Replacements in a minibinder against an AMP-dependent ligase C-terminal domain-containing protein

The starting design was an 87-residue minibinder, built largely of strands and loops, that had no well-defined placement on its target. That target was an AMP-dependent ligase C-terminal domain-containing protein from Pseudomonadota, or possibly one domain of it. No affinity was measured, and every structure and outcome described here is a computed prediction.

Target sequence: MGQISIAEFEAKVLEKEEVVVKVRAPRGTLVEDYAFERKAAGNSSITDFIENRIAPCINNLEVEIIDGEYSKPHGRTKMSTLRSGYDR

Starting binder sequence: SLSNRLRRFRLRVTLRAGRKTRTLNIQVIVQGDRLEVRVGDKVAYSADHPNSVAYALIRPKGFPGNIVQIVWDLDAGRATARVRRLQ

Structure prediction before any mutation:
Amino acid sequence: MGQISIAEFEAKVLEKEEVVVKVRAPRGTLVEDYAFERKAAGNSSITDFIENRIAPCINNLEVEIIDGEYSKPHGRTKMSTLRSGYDR
Amino acid sequence: SLSNRLRRFRLRVTLRAGRKTRTLNIQVIVQGDRLEVRVGDKVAYSADHPNSVAYALIRPKGFPGNIVQIVWDLDAGRATARVRRLQ
Repeated sequence: MGQISIAEFEAKVLEKEEVVVKVRAPRGTLVEDYAFERKAAGNSSITDFIENRIAPCINNLEVEIIDGEYSKPHGRTKMSTLRSGYDR
Repeated sequence: SLSNRLRRFRLRVTLRAGRKTRTLNIQVIVQGDRLEVRVGDKVAYSADHPNSVAYALIRPKGFPGNIVQIVWDLDAGRATARVRRLQ
């Protein structure tokens, strides 16, 4: 089992995907490593990203996306839109 | 007083992107079971029943490569903020 801390997981998601996630869990919770080689497709939605990449690693723990406006984007928002929001 | 259960930590960080700089005024506000992290007058993060020792990360608009980490320890009564770089 290649489990890591939530802090490490969030940092890896930020590094790979260039988006900010926050996992809500009790202190000390371990999750699976975030080991995807490529960014999630820009035309995929935040809901798709969470369901396909995030949720399996964190055993369906609660997770939020924090966008460049410091708000929670709608799940239908595309990953490309989310990423560009941080730049502008 | 009226806010005897209110705790407020005022933090400042300076962001840099090339020659552009910006100081962010950050507050961690705790009242009852609710915590907010504010950047200026915007709420950047909030939680009900927050862990007493935890953090939030934000990625400020317009400053690529800068991550702000806000750490709080409510048992010790302190909070800090620092700028980190994306690798």

The first mutant put arginine in place of Gly62 and valine in place of Leu86, both in binder loops. Predicted affinity was lower. Neither this mutant nor the start could be placed reliably on the target, so contacts offered no explanation.

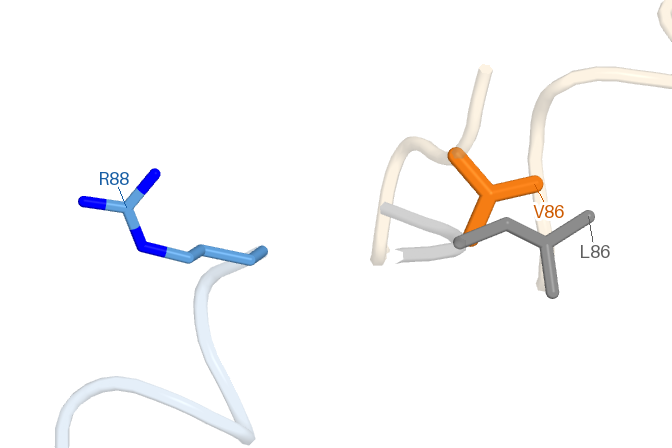
Valine in place of binder Leu86, superposed near target Arg88, with the old side chain gray, the new one orange and the target blue. Each close-up shows one of several predicted models, with close polar atoms joined by dashes; a bond that most other predictions lack is treated as absent in the text.

Tyrosine in place of Arg59, with asparagine in place of Gln87, was computed to be unfavorable. These loop replacements exchanged a positive charge for an aromatic ring and shortened the binder's terminal side chain. The pose remained uncertain, and their effects could not be separated.

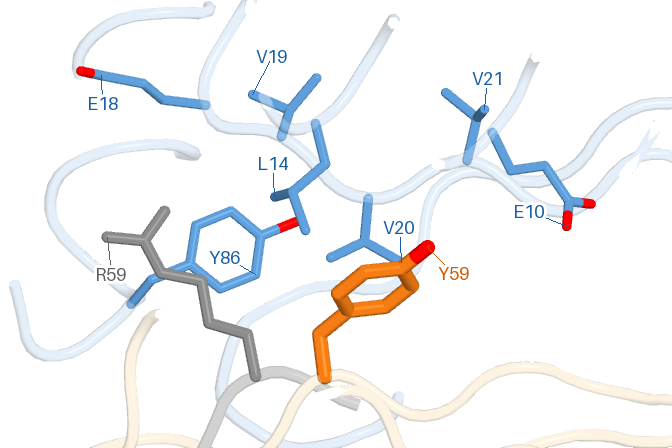
Tyrosine in place of binder Arg59, with target Leu14, Glu18, Val20 and Tyr86.

Leucine in place of binder Arg59, tried alone, also lowered predicted affinity. With both a ring and an aliphatic chain faring poorly, arginine's charge or reach may have mattered, though there was no dependable pose to show how.

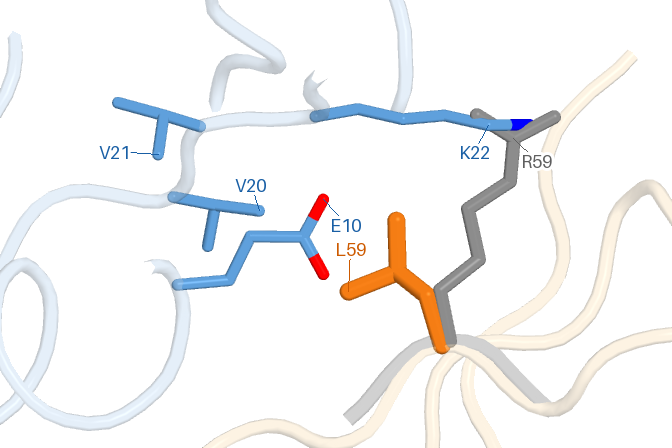
Leucine in place of binder Arg59, superposed near target Glu10, Val20, Val21 and Lys22.

In the binder's fourth strand, glycine in place of Ala44 was computed to be unfavorable, leaving the start as the working design. The placement was again unresolved, but glycine adds backbone flexibility and may have loosened the strand.

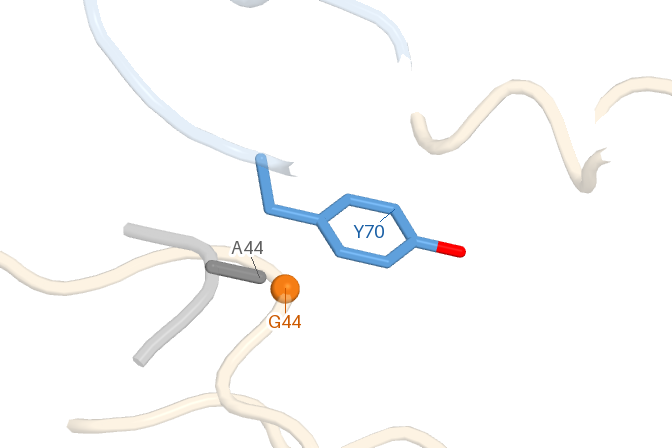
Glycine in place of binder Ala44, with target Tyr70.

One position along, tryptophan in place of Tyr45 gave higher predicted affinity, and this mutant became the working design. The binder now had a defined pose, with Trp45 lying against target Lys22 and Ile66. The larger indole ring plausibly covered the isoleucine and the hydrocarbon stretch of the lysine better than tyrosine could.

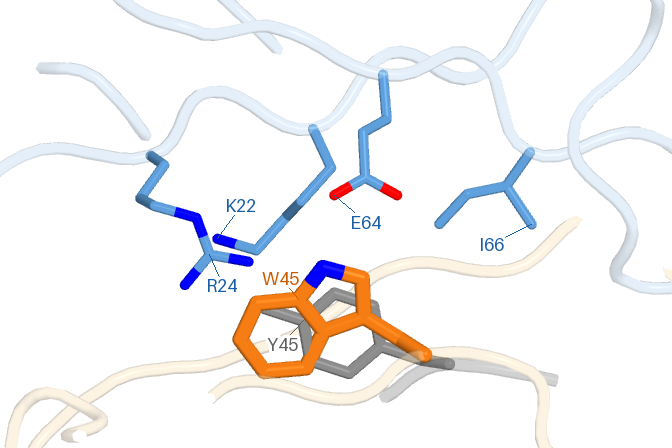
Tryptophan in place of binder Tyr45, with target Lys22, Arg24, Glu64 and Ile66.

With glutamate in place of Val53 in the fifth strand and valine in place of Leu86, predicted affinity was far lower. Binder Val53 had rested against target Arg27, and binder Leu86 against target Leu14, but the mutant had no settled pose. Glutamate might have been expected to pair with the arginine, yet the loss of nonpolar contact at either position could have outweighed any attraction.

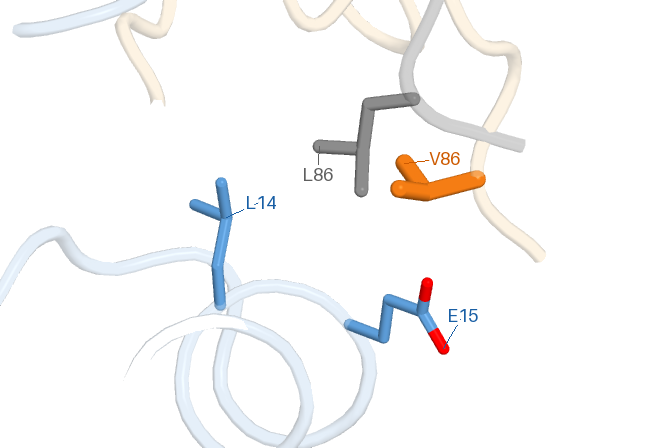
Valine in place of binder Leu86, with target Leu14 and Glu15.

Lysine in place of Asp48 in the fourth strand, together with glutamate in place of Ile67 in the sixth, was computed to be strongly unfavorable. The pose became uncertain. Binder Asp48 had only grazed target Arg24, whereas Ile67 had packed against Leu14 on a target helix. A carboxylate beside that leucine was a likely cost, although lysine near Arg24 could also have been repelled.

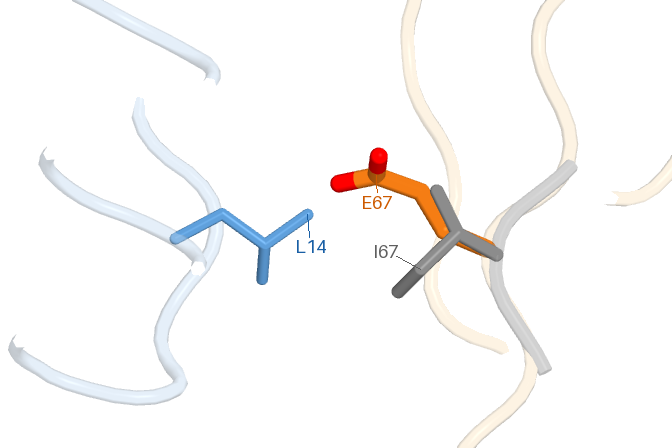
Glutamate in place of binder Ile67, superposed near target Leu14.

Glycine in place of binder Arg59 lowered predicted affinity sharply. The arginine had hydrogen-bonded to the backbone of target Glu18, lain against Tyr86 and formed a salt bridge with Asp87. Glycine has no side chain for any of this, and the mutant lost its defined placement. Arg59 appeared to be an anchor, consistent with the earlier tyrosine and leucine results.

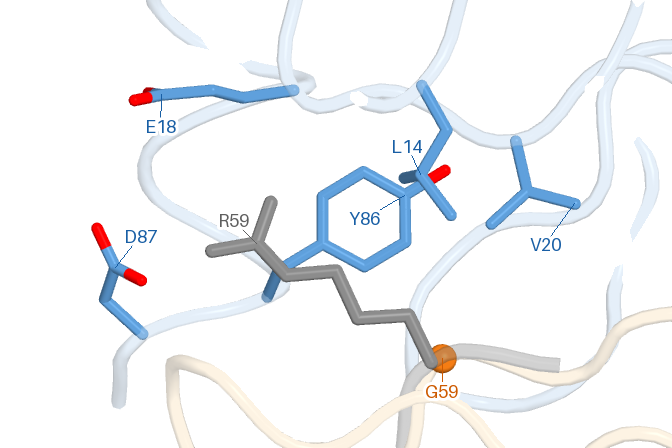
Glycine in place of binder Arg59, superposed near target Glu18, Tyr86 and Asp87.

Leucine in place of Ile58, in the binder's fifth strand, was computed to be favorable and was carried forward. Isoleucine had contacted target Tyr70, and leucine kept that contact while also reaching target Ile66. Moving the branch point one carbon outward seemed to suit this nonpolar patch. Elsewhere, binder Lys42 gained a hydrogen bond to target Ser71.

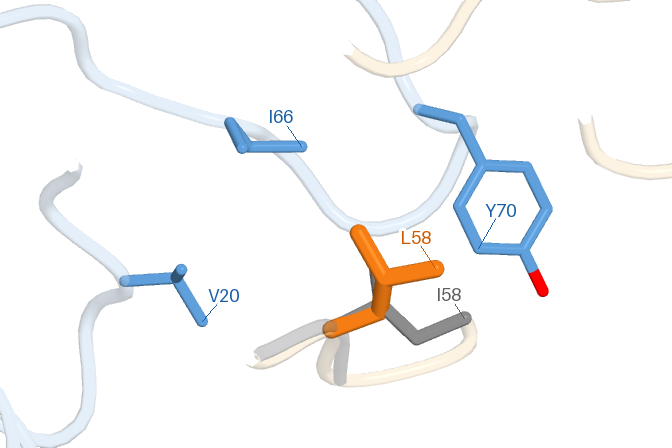
Leucine in place of binder Ile58, with target Val20, Ile66 and Tyr70.

On the same strand, glutamine in place of Tyr55 gave far lower predicted affinity. Tyrosine had packed against Ala7 on a target helix and hydrogen-bonded to its backbone. Without it the binder could not be positioned reliably, suggesting that this working design depended on the ring for its hold on the helix.

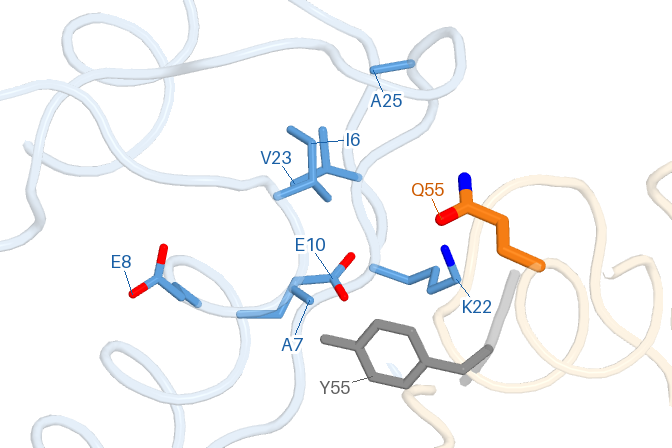
Glutamine in place of binder Tyr55, superposed near target Ala7, Glu10 and Lys22.

With phenylalanine in place of Leu57, also on the fifth strand, predicted affinity was far higher, and the mutant became the working design. Leucine had only brushed target Leu14 and Val20, while the ring sat against Ala11 and Leu14, probably filling space along the helix. Contacts around a target loop shifted too. Target Arg27 gained a salt bridge with binder Asp33 and a hydrogen bond to the Pro50 backbone, but lost its packing with Val53. Binder Asn51 moved its hydrogen bonding from the backbone of target Ala25 and Arg27 to that of Gly28.

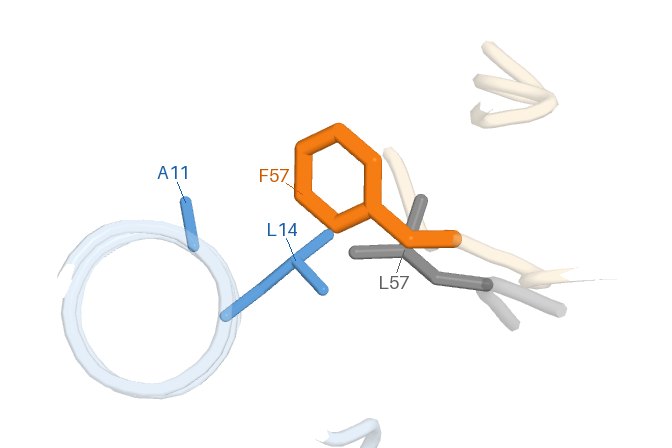
Phenylalanine in place of binder Leu57, with target Ala11 and Leu14.

Lysine in place of His49, in a binder loop, was combined with glutamine in place of Tyr55. The pair was computed to be favorable, and both were kept. Histidine had skimmed target Ala25, Pro26 and Arg27, and lysine was similarly marginal at Arg24. Tyr55 had by now only packed against target Ala7. Gln55 did so while also hydrogen-bonding to the Ala7 backbone, and its own backbone bonded to target Lys22.

Binder Asn51 regained its bonds to target Ala25 and Arg27, the links from binder Asp33 and Pro50 to Arg27 disappeared, and the backbone bond to target Arg24 passed from binder Ser46 to Asp48. Glutamine had thus fared very differently in two backgrounds, perhaps because Phe57 now secured the helix and made the ring at 55 dispensable.

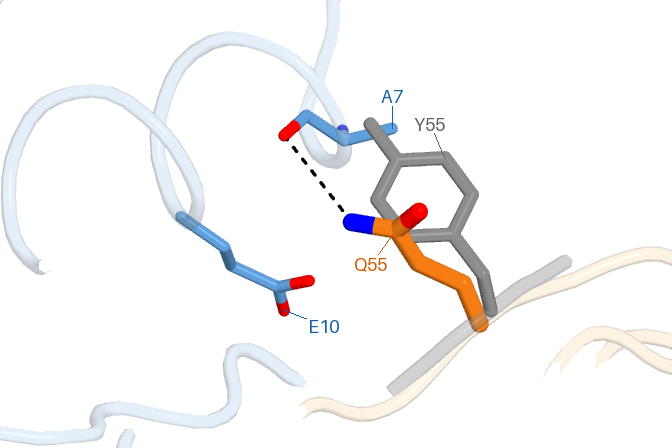
Glutamine in place of binder Tyr55, superposed near target Ala7 and Glu10.

Isoleucine in place of binder Phe57 and methionine in place of Leu58 left predicted affinity far lower. Phenylalanine had covered target Glu10, Ala11 and Leu14, whereas isoleucine met only Val20, and binder Gln55 lost its hydrogen bond to target Ala7. Methionine preserved leucine's contacts with target Ile66 and Tyr70. The missing ring was therefore the likelier cause, though neither replacement was tested alone.

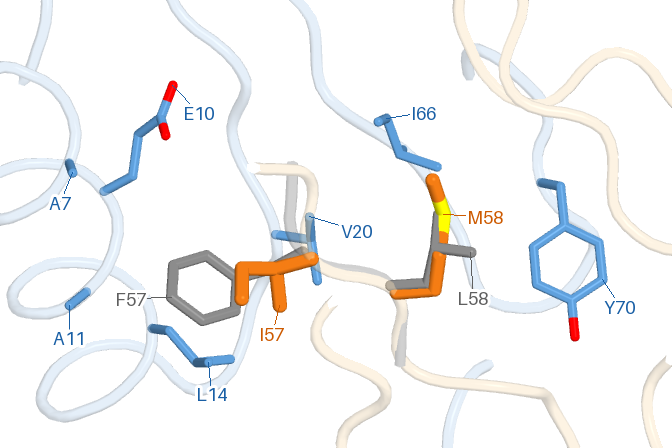
Isoleucine and methionine in place of binder Phe57 and Leu58, with target Ala11, Leu14, Val20, Ile66 and Tyr70.

Aspartate in place of Asn51, in a binder loop, left predicted affinity about the same and was not kept. Asparagine had bonded to the backbone of target Ala25 and Arg27 and packed against Pro26 and Arg27. Aspartate retained the Ala25 bond and lay against Ala25 and Pro26, so this position's contact with Arg27 seemed dispensable.

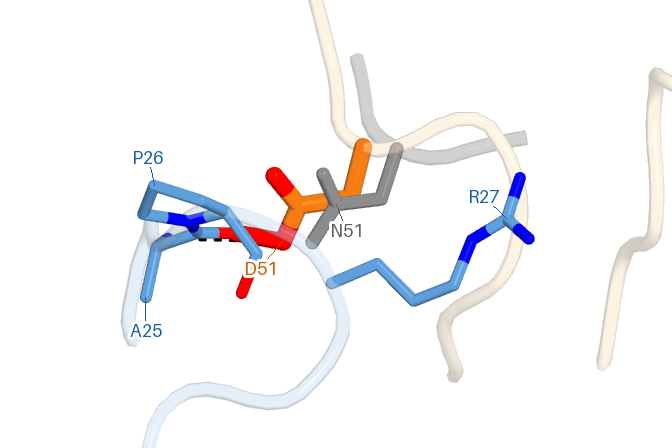
Aspartate in place of binder Asn51, with target Ala25, Pro26 and Arg27.

Histidine in place of binder Lys49, restoring the starting residue, was computed to be roughly neutral, and lysine stayed. Each made only glancing contact with target Arg24. This suggested that the earlier paired gain had come mainly from Gln55.

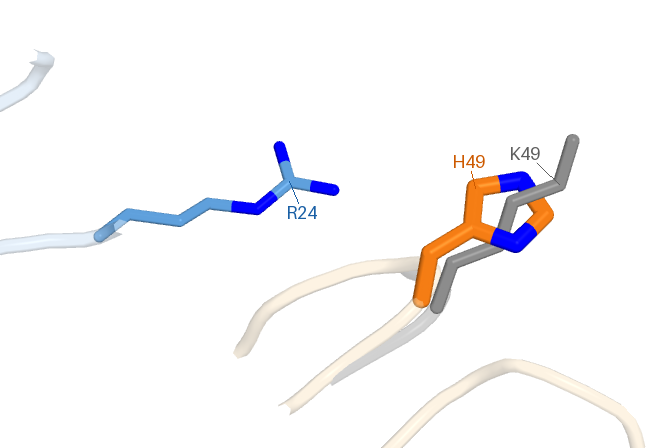
Histidine in place of binder Lys49, with target Arg24.

In the binder's second strand, tyrosine in place of Leu24 made little difference to predicted affinity and was set aside. Both side chains scarcely reached target Tyr70. Binder Arg59 gained packing against target Leu14 and Val20 while binder Lys42 lost its bond to target Ser71, changes that may have offset each other.

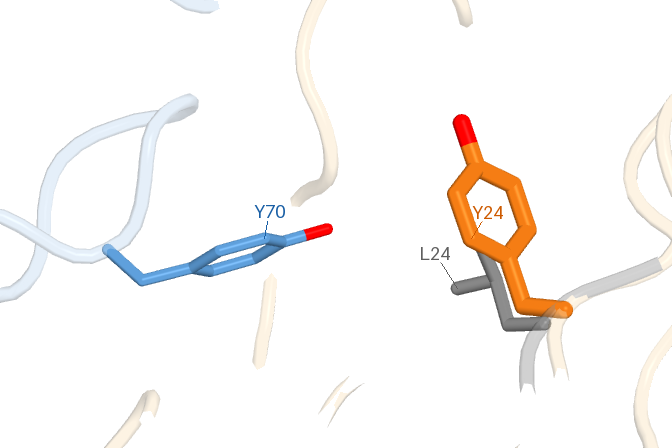
Tyrosine in place of binder Leu24, with target Tyr70.

Aspartate in place of Ala54 and tryptophan in place of Phe57, both on the binder's fifth strand, raised predicted affinity and entered the working design. Alanine had made no consistent contact, while aspartate formed a salt bridge with target Lys22. Tryptophan stayed against target Glu10 and Leu14 but no longer met Ala11. Binder Trp45 gained contact with target Arg24, and the backbone bond to that arginine returned from binder Asp48 to Ser46. Binder Gln55 lost its bond to target Ala7, and binder Leu58 its contact with target Ile66. The salt bridge was a plausible source of the gain, but the replacements were not tried separately.

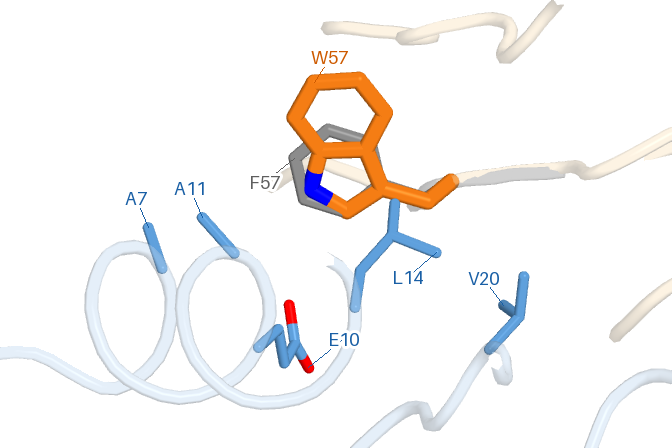
Tryptophan in place of binder Phe57, with target Glu10, Ala11 and Leu14.

This mutant ranked best overall, with a well-defined interface and far higher predicted affinity than the start. It differed from the start by Trp45, Lys49, Asp54, Gln55, Trp57 and Leu58.

Final binder sequence: SLSNRLRRFRLRVTLRAGRKTRTLNIQVIVQGDRLEVRVGDKVAWSADKPNSVDQAWLRPKGFPGNIVQIVWDLDAGRATARVRRLQ

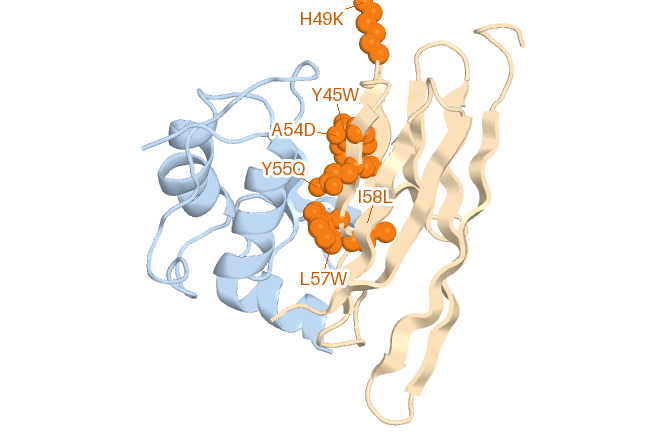
The final complex, with the target pale blue, the binder pale orange and the side chains that differ from the start as orange spheres.

The predictions favored a binder whose fourth and fifth strands carried the core of the interface. That meant tryptophan at 45 against target Lys22, Arg24 and Ile66, an aromatic ring at 57 against the target helix at Glu10 and Leu14, and leucine at 58 against target Tyr70. Binder Val39, Lys42 and Ala44 also gathered around Tyr70, while the nonpolar Ile67 and Leu86 helped cover target Leu14.

Around that core, the predictions favored complementary charges, most clearly arginine at 59 reaching target Glu18, Tyr86 and Asp87. The best design also paired binder Asp54 with target Lys22, binder Lys61 with target Glu69, and binder Asp75 with target Arg27, although none of these pairs was tested alone. Binder positions 24, 49 and 51 tolerated the alternatives tried, and glutamine suited 55 only in designs with an aromatic residue at 57. The predictions disfavored replacing Arg59 or putting glycine at 44. On the less certain evidence of paired replacements, they also weighed against removing the ring at 57, shortening Leu86, and putting a negative charge at the nonpolar positions 53 and 67.